Q: Which surface does this binder cover? The target is a DUF4224 domain-containing protein from Xanthomonadaceae, and the sequence shown may be one domain of it. The binder is a nanobody, and each chain is numbered sequentially.
Target: MTALTLSKSEVAQLTRSPQKARQVAFLVRNGIRHYIDAYGWPVVMRSTVEGRDAPSRPEKPKWSPGLI
Starting nanobody: DVQLVESGGGLVQAGGSLRVSCAASGRTDSIYTMGWFRQAPGKEREFVAAINLVVSKTYYADSVKGRFTISRDSAKNTVYLQMNSLKPEDTAVYYCAASKAPTDIRYYLEEEYDYWGQGTQVTVSS

Predicted structure:
Amino acid sequence: MTALTLSKSEVAQLTRSPQKARQVAFLVRNGIRHYIDAYGWPVVMRSTVEGRDAPSRPEKPKWSPGLI
Amino acid sequence: DVQLVESGGGLVQAGGSLRVSCAASGRTDSIYTMGWFRQAPGKEREFVAAINLVVSKTYYADSVKGRFTISRDSAKNTVYLQMNSLKPEDTAVYYCAASKAPTDIRYYLEEEYDYWGQGTQVTVSS
């Protein structure tokens, strides 16, 4: 059973603190997407901290990325 | 700061196995990804494998999938690369690398890694 969100220990490792206020400050300072539960604890999706694989497509369509 | 030291390189016959290690020291709580790159003579350095230290997810170059396994010691800041079914084409200097990026890292890109070891030679004879 793989949880969709990080465990408390994983969030503490990511943010380098067991304190919820410091955890939230770290996430905000670093622009890391998160949610706040009813008790003030940050909730971080596992996919948010996972990296990106090499692209499987070798080519991209021509387009201008700066317009969005 | 962070220091990375590779060990375990050597000479091995084709079809054989070898395990290399990378020990991280210093401000190791600041690193979130560790990986391996390799450089053969006359070639550009290429990605081999990486592990995300928060969630323990692993990533591999296509050329090594199924033969190499990256792992870590949960009690230490050490990663290992177990290399099985070695081929002469695997001959290279293997470099350990580490990244401070907490999210959104592209594991295969050298530019994502902030710290590098000095490398360990792996030689696979035919």
């Amino acid at each position: 059973m793989t949880a969709l969100t990080l465990s408390k220990s994983e969030v503490a490792q990511l943010t380098r603190s067991p304190q919820k206020a410091r955890q939230v400050a770290f996430l905000v300072r670093n622009g890391i997407r998160h949610y706040i539960d009813a008790y003030g604890w940050p909730v971080v999706m596992r996919s948010t901290v996972e990296g990106r694989d090499a692209p499987s497509r070798p080519e991209k369509p021509k387009w201008s990325p700066g317009l969005i | 700061d962070v220091q990375l030291v590779e060990s375990g390189g050597g000479l091995v016959q084709a079809g054989g196995s070898l395990r290399v290690s990378c020990a991280a020291s210093g401000r190791t709580d600041s690193i979130y990804t560790m990986g391996w790159f390799r450089q053969a003579p006359g070639k550009e350095r290429e990605f081999v494998a990486a592990i995300n230290l928060v969630v323990s997810k692993t990533y591999y170059a296509d050329s090594v999938k199924g033969r190499f396994t990256i792992s870590r010691d949960s009690a230490k800041n050490t990663v290992y690369l177990q290399m099985n079914s070695l081929k002469p084409e695997d001959t290279a200097v293997y470099y350990c690398a580490a990244s401070k990026a907490p999210t959104d890292i592209r594991y295969y890109l050298e530019e994502e890694y902030d710290y590098w070891g000095q490398g360990t030679q792996v030689t696979v004879s035919s």

A: It covers a patch where greasy and charged residues sit side by side. The target's Leu14, Ile32 and Val49 give the nanobody something hydrophobic to press on, while Glu10, Arg16, Arg46, Glu50, Arg52 and Asp53 surround them with charge. In the starting model, CDR1 sits by Leu14 and Arg16, CDR2 runs from Glu10 to Asp53, and CDR3 covers Ile32 and the stretch from Thr48 to Pro55. Structures and outcomes here are all computed; no affinity has been measured.

Q: The first candidate carries Tyr59 to Arg in CDR2 and Tyr107 to Arg in CDR3. Tyr59 hydrogen-bonds to the backbone of the target's Gly51 and packs on Asp53, while Tyr107 packs on Gly51 and Arg52. Is binding lost with this pair?

A: Yes, binding is predicted to decline, so the starting design remains the best design so far. Arg59 keeps both of its predecessor's contacts and adds a salt bridge with Asp53. Arg107 only hydrogen-bonds to the backbone of Glu50, and elsewhere the binder's Lys57 loses its salt bridge with Glu50. A likely reason is that arginine lacks the broad aromatic face Tyr107 laid on the target, though the pair can't be separated.

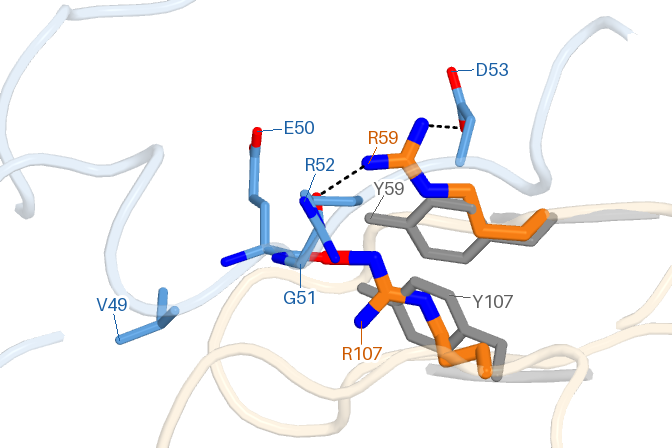
Close-up of Tyr59 to Arg and Tyr107 to Arg, with the old side chains gray, the new ones orange and the target's Val49, Glu50, Gly51, Arg52 and Asp53 blue. These views use one predicted model apiece and draw its polar contacts as dashes; the text counts only contacts that most of the models share.

Q: Next come Tyr32 to Ser in CDR1 and Leu53 to Asn in CDR2. Tyr32 packs on Leu14 and Arg16 and hydrogen-bonds to Arg16 and to the backbone of Leu14. Leu53 touches Gln13 through a backbone hydrogen bond. Does the double variant hold on to the target more tightly?

A: Seemingly not; its predicted grip loosens severely, and the starting design stays in front. The model gives no trustworthy placement for either new residue. Serine is probably too small to replace tyrosine's packing, but the share owed to Leu53 is unknown.

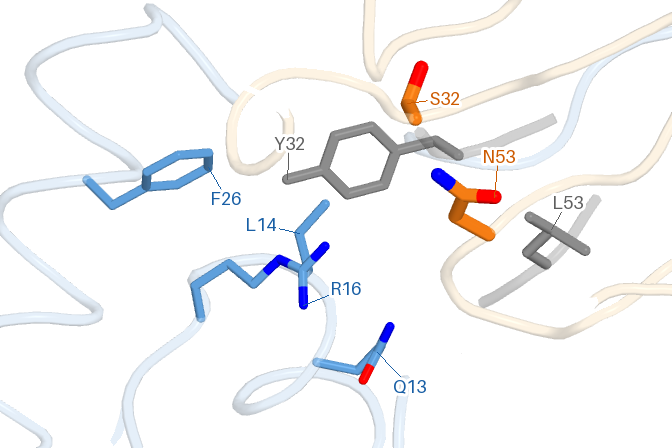
Close-up of Tyr32 to Ser and Leu53 to Asn beside the target's Gln13, Leu14, Arg16 and Phe26.

Q: Now two CDR3 neighbours, Pro102 to Phe and Thr103 to Pro. Pro102 packs on Ile32, and Thr103 packs on Ile32, Thr48 and Val49. Tell me whether these mutations affect how the binder binds the target.

A: They seem to: binding is predicted to weaken, and the starting design is kept. Phe102 reaches more of the hydrophobic patch, packing on Leu14, Ile32 and Val49. Pro103, however, makes only loose contact with the target, and Val54 of the binder no longer packs on Glu10. Perhaps the looser fit at 103 outweighs the gain at 102, but the two were changed together.

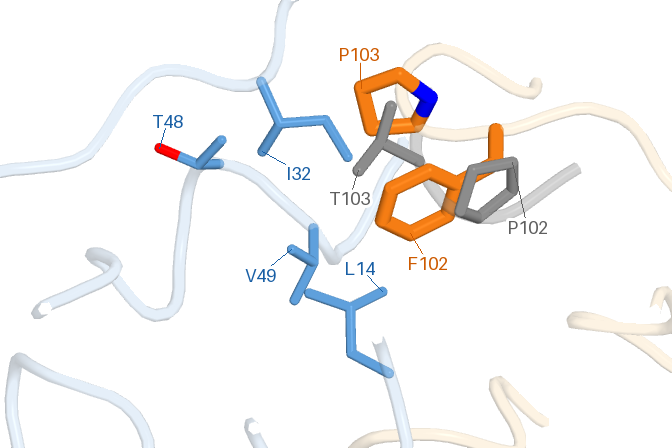
Close-up of Thr103 to Pro and Pro102 to Phe beside the target's Leu14, Ile32, Thr48 and Val49.

Q: Then Val55 to Leu in CDR2 with Ile105 to Pro in CDR3. Val55 packs on Arg46 and Val49, while Ile105 shares a backbone-to-backbone hydrogen bond with Arg52. Is binding lost with this combination?

A: Yes, predicted binding declines sharply, and the starting design still leads. Neither new residue can be placed with any certainty. Proline stiffens the backbone and lacks the backbone hydrogen that other residues carry, so it may disturb the link to Arg52. That is a suspicion about one half of a pair, not a proven cause.

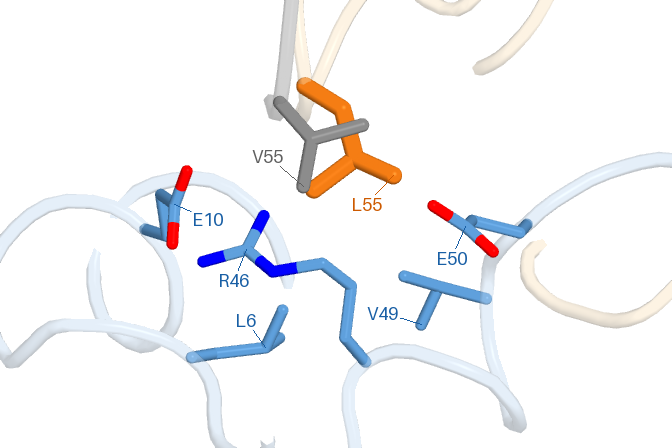
Close-up of Val55 to Leu beside the target's Leu6, Glu10, Arg46, Val49 and Glu50.

Q: Here is a single mutation, Tyr32 to His, at the CDR1 residue that packs on Leu14 and Arg16 and hydrogen-bonds to both. Does the histidine variant hold on to the target more tightly?

A: Seemingly not; its grip is expected to loosen by a wide margin, and the starting design is retained. With nothing else altered, the drop belongs to this position. The pose of His32 is too uncertain to read contacts from. Histidine's ring is smaller and more polar than tyrosine's, which probably suits Leu14 less well.

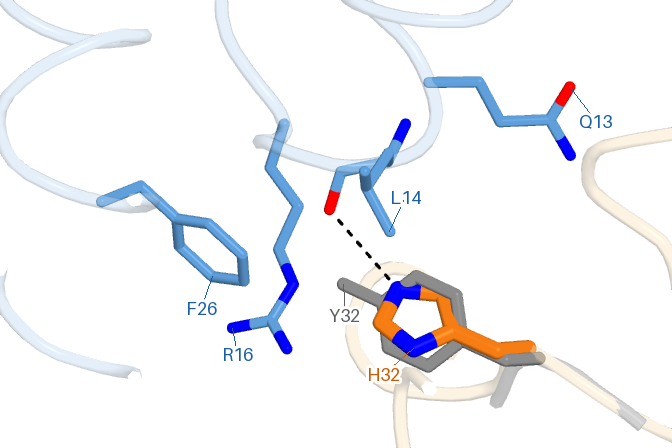
Close-up of Tyr32 to His beside the target's Gln13, Leu14, Arg16 and Phe26.

Q: The next candidate has Ser56 to Asp in CDR2 and Asp104 to Arg in CDR3. Ser56 has no lasting contact with the target; Asp104 forms a salt bridge with Arg52. Tell me whether this pair affects how the binder binds the target.

A: It seems to: the prediction is weaker binding, so the starting design carries on. Asp56 still finds no stable partner. Arg104 swaps the salt bridge for a backbone-to-backbone hydrogen bond with Thr48, and the neighbouring Thr103 loses its packing on Thr48 and Val49. Putting a positive charge where a negative one faced Arg52 is a plausible cause.

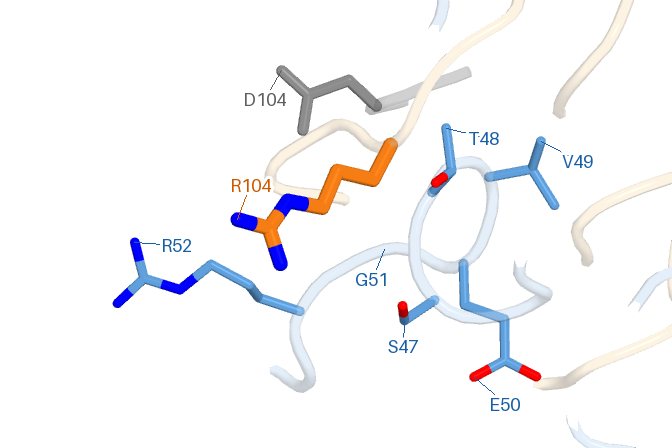
Close-up of Asp104 to Arg beside the target's Ser47, Thr48, Val49, Glu50, Gly51 and Arg52.

Q: Back to position 32, this time with Tyr32 to Leu alone. The tyrosine's packing on Leu14 and Arg16 and its hydrogen bonds are again at stake. Is binding lost with Tyr32 to Leu?

A: Yes, binding is predicted to decline, though less drastically than with histidine. The starting design is unchanged. Leu32 has no dependable modelled position. Leucine is greasy enough for Leu14, but its side chain can't hydrogen-bond, which may explain the loss.

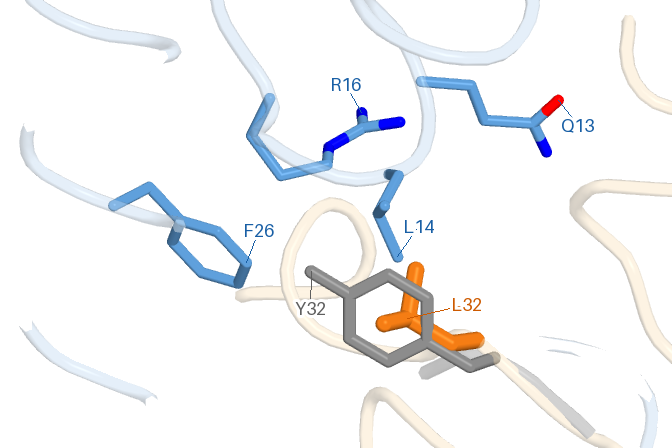
Close-up of Tyr32 to Leu beside the target's Gln13, Leu14, Arg16 and Phe26.

Q: Asp104 to Arg returns, now joined by Asp29 to Ser in CDR1. Asp29 hydrogen-bonds to Arg16 through its backbone, and Asp104 has its salt bridge with Arg52. Does this variant hold on to the target more tightly?

A: Seemingly not; its predicted grip loosens, and the starting design stays ahead. Ser29 keeps only a faint touch on Arg16. Arg104 bonds backbone to backbone with Thr48 and packs on Val49 and Glu50, while Thr103 again loses Thr48 and Val49. Like charge near Arg52 remains a reasonable explanation, but Ser29 may contribute.

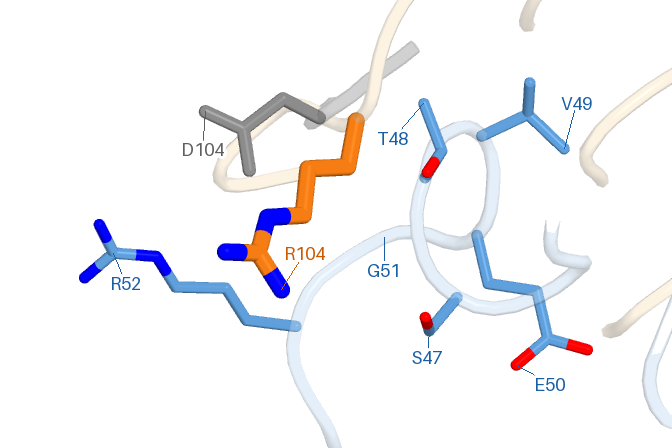
Close-up of Asp104 to Arg beside the target's Ser47, Thr48, Val49, Glu50, Gly51 and Arg52.

Q: Val55 to Leu also comes back, paired with Pro102 to Ile. Val55 packs on Arg46 and Val49, and Pro102 on Ile32. Tell me whether these mutations affect how the binder binds the target.

A: They seem to: predicted binding improves, and this becomes the best design so far. Leu55 keeps Arg46 and Val49 and adds Glu50. Ile102 spreads over Phe26, Asn30 and Ile32. The backbone hydrogen bond from Leu53 to Gln13 disappears. Larger hydrophobic side chains probably fill this patch better, though neither mutation can claim the gain alone.

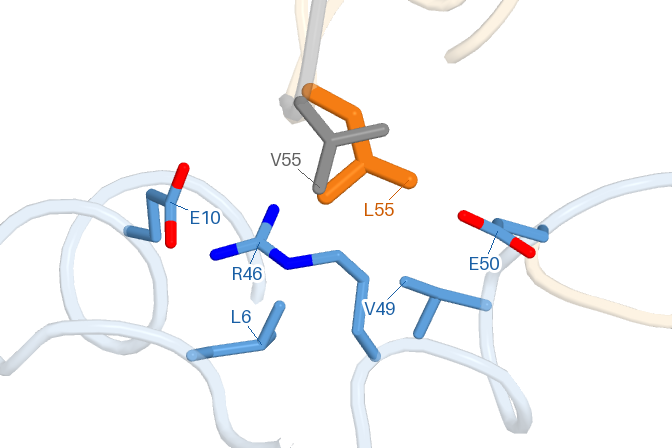
Close-up of Val55 to Leu beside the target's Leu6, Glu10, Arg46, Val49 and Glu50.

Q: On that new background, take Tyr59 to Arg with Tyr108 to Met. Tyr59 now packs on Asp53, and Tyr108 packs on Asp53, Ala54 and Pro55. Is binding lost with this pair?

A: Yes, binding is predicted to decline steeply, so the design with Leu55 and Ile102 is kept. Both new side chains lack a believable pose. The contacts don't explain so large a drop, nor which mutation matters more.

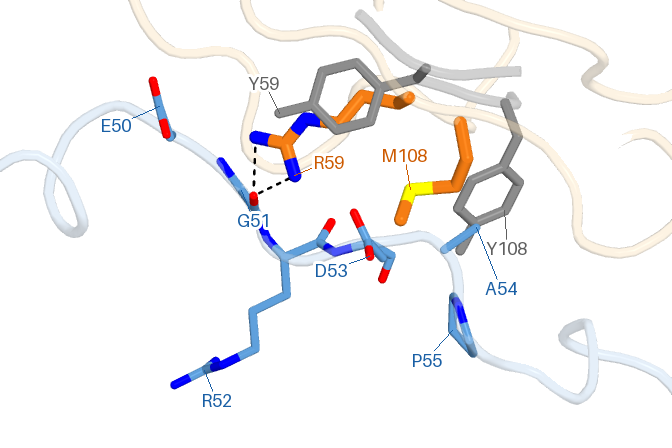
Close-up of Tyr59 to Arg and Tyr108 to Met beside the target's Glu50, Gly51, Arg52, Asp53, Ala54 and Pro55.

Q: What about Thr103 to Arg by itself? Thr103 packs on Ile32, Thr48 and Val49 from the middle of the CDR3 contact. Does the arginine variant hold on to the target more tightly?

A: Seemingly not; its grip is expected to loosen, and the best design so far doesn't change. Arg103 merely grazes Asn30, Gly31, Ile32 and Thr48. A long, charged side chain is probably a poor match for a spot where a small one packed against Ile32 and Val49.

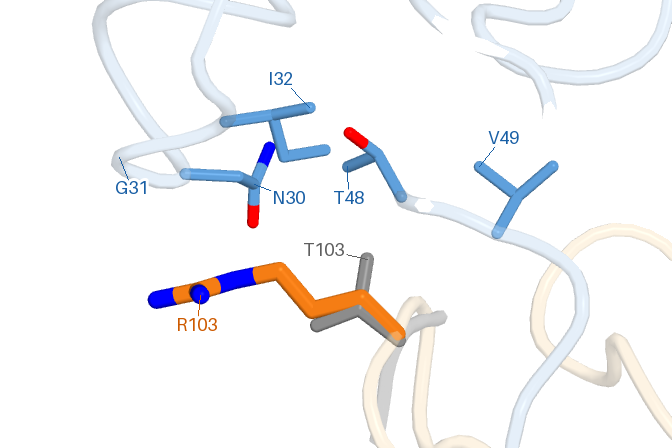
Close-up of Thr103 to Arg beside the target's Asn30, Gly31, Ile32, Thr48 and Val49.

Q: Another single change is Ile105 to Met. Ile105 meets Arg52 through a backbone-to-backbone hydrogen bond. Tell me whether this mutation affects how the binder binds the target.

A: It doesn't appear to: predicted binding is about the same, so the mutation isn't carried forward. Met105 keeps the bond to Arg52, and Tyr59 and Tyr107 each gain a hydrogen bond to the backbone of Glu50. Since residue 105 makes its contact through the backbone, exchanging one hydrophobic side chain for another plausibly matters little.

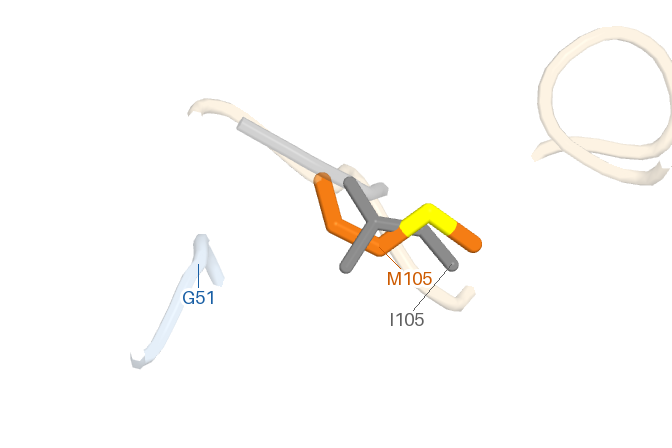
Close-up of Ile105 to Met beside the target's Gly51.

Q: Position 107 comes up again, with Tyr107 to Val alone. In the best design so far, Tyr107 packs on Gly51 and hydrogen-bonds to its backbone. Is binding lost with Tyr107 to Val?

A: Yes, a large decline is predicted, and the best design so far stands. Val107 can't be positioned reliably. Valine has neither an aromatic ring nor a hydroxyl, so it probably can't replace tyrosine's combined packing and hydrogen bonding. Here the effect is isolated to one residue.

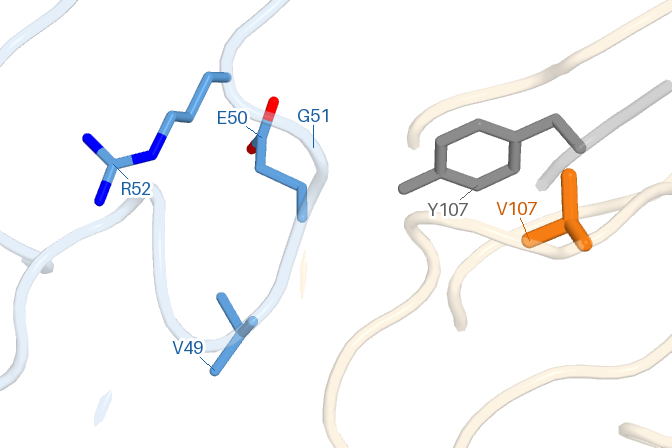
Close-up of Tyr107 to Val beside the target's Val49, Glu50, Gly51 and Arg52.

Q: Consider Ile102 to Met together with Ile105 to Glu. Ile102 packs on Phe26, Asn30 and Ile32, and Ile105 has its backbone link to Arg52. Does the double variant hold on to the target more tightly?

A: Seemingly not; its predicted grip loosens greatly, and the two isoleucines stay. The model is unsure where either replacement sits. Methionine is still hydrophobic and glutamate is charged, but the contacts can't say which one does the damage.

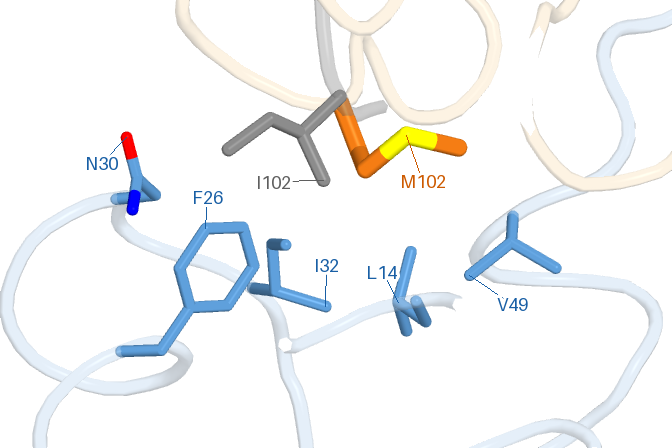
Close-up of Ile102 to Met beside the target's Leu14, Phe26, Asn30, Ile32 and Val49.

Q: Next, Tyr32 to His reappears with Asp104 to Ser. Tyr32 packs on Leu14 and Arg16 and hydrogen-bonds to the backbone of Leu14; Asp104 holds its salt bridge with Arg52. Tell me whether the pair affects how the binder binds the target.

A: It seems to: binding is predicted to weaken substantially, and the best design so far is untouched. No firm contacts can be read for either residue. Histidine alone was already predicted to be very costly in the starting design, so it may account for the fall here. This candidate therefore says little about serine at 104.

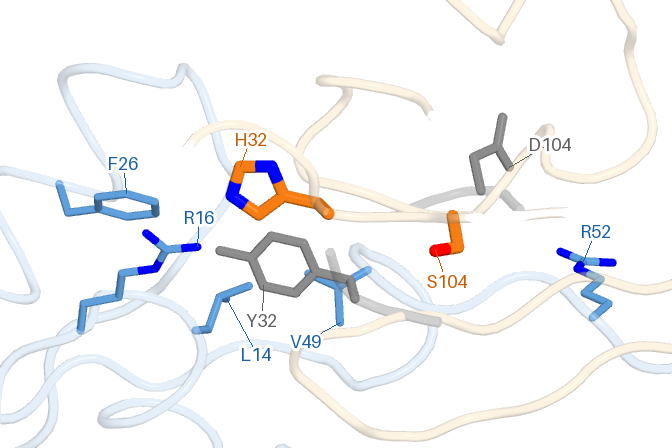
Close-up of Tyr32 to His and Asp104 to Ser beside the target's Leu14, Arg16, Phe26, Val49 and Arg52.

Q: Asp104 to Gly now stands alone, removing the side chain that forms the salt bridge with Arg52. Is binding lost with Asp104 to Gly?

A: No, it's predicted to be gained, and the glycine variant becomes the best design so far. Gly104 meets Arg52 through a backbone hydrogen bond instead, while Tyr108 stops packing on Pro55. Glycine is small and flexible, which may let the loop settle more closely here.

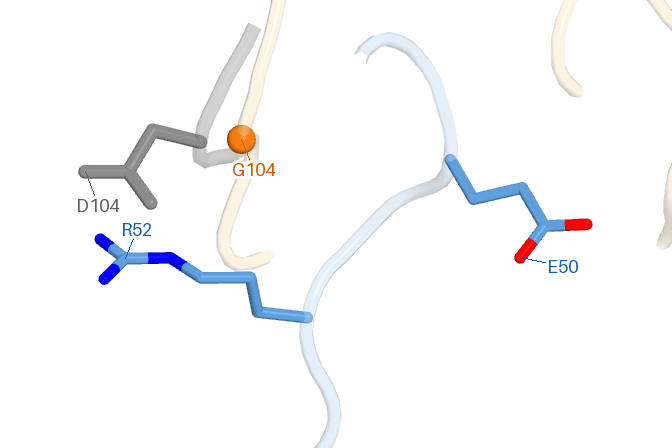
Close-up of Asp104 to Gly beside the target's Glu50 and Arg52.

Q: With glycine in place, take Asn52 to His in CDR2 and Tyr108 to Lys in CDR3. Asn52 hydrogen-bonds to the backbone of Val49, and Tyr108 packs on Asp53 and Ala54. Does this variant hold on to the target more tightly?

A: Seemingly yes, by prediction, and it takes over as the best design so far. His52 gives up the hydrogen bond but packs on Val49. Lys108 packs on Asp53 and forms a salt bridge with it. Leu55 also reaches Leu6, and Ile102 reaches Leu14. Opposite charges at 108 and Asp53 are a likely help, though His52 changed at the same time.

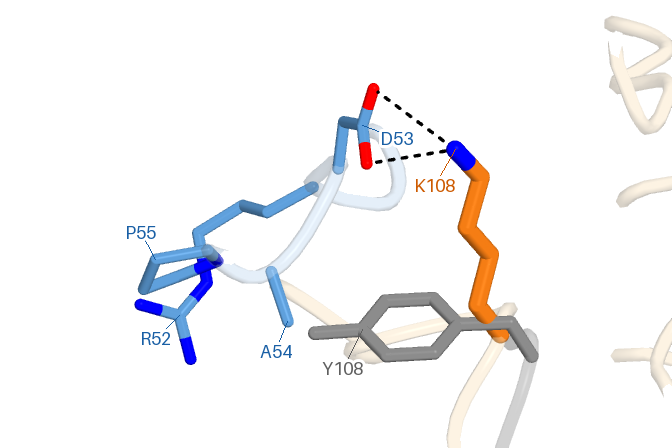
Close-up of Tyr108 to Lys beside the target's Arg52, Asp53, Ala54 and Pro55.

Q: So which design is the overall best?

A: This last one, with His52, Leu55, Ile102, Gly104 and Lys108. It is predicted to bind far better than the starting design, but whether it really binds is unknown.
Final nanobody: DVQLVESGGGLVQAGGSLRVSCAASGRTDSIYTMGWFRQAPGKEREFVAAIHLVLSKTYYADSVKGRFTISRDSAKNTVYLQMNSLKPEDTAVYYCAASKAITGIRYKLEEEYDYWGQGTQVTVSS

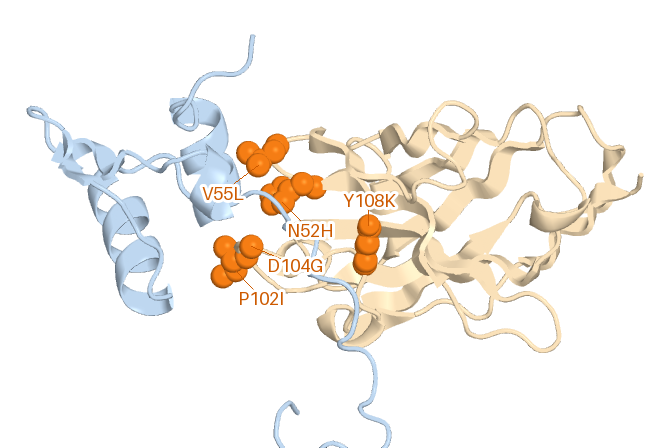
The whole final complex, with the target pale blue, the binder pale orange and the side chains that differ from the start shown as orange spheres.

Q: What does this target want from a binder?

A: The predictions favor tyrosine at 32, over Leu14 and Arg16, and at 107, over Gly51 and Arg52. Single replacements hurt at both: histidine or leucine at 32, valine at 107. Tyr59 also looks worth keeping, since arginine there appears only in losing pairs, even when it gains a salt bridge.

For the patch around Phe26, Ile32 and Val49, they favor hydrophobic side chains: isoleucine at 102 and leucine at 55, which improved the design together. Leucine also appears in a failed pair with Pro105, so its own value is unsettled. Threonine suits 103, where arginine alone does harm.

Near Arg52, glycine at 104 is the clearest gain, while arginine loses in both of its pairs. Position 105 works through its backbone and accepts methionine; proline and glutamate appear only in failed pairs and are best treated with caution. Facing Asp53, lysine at 108 looks promising, although its gain is shared with His52.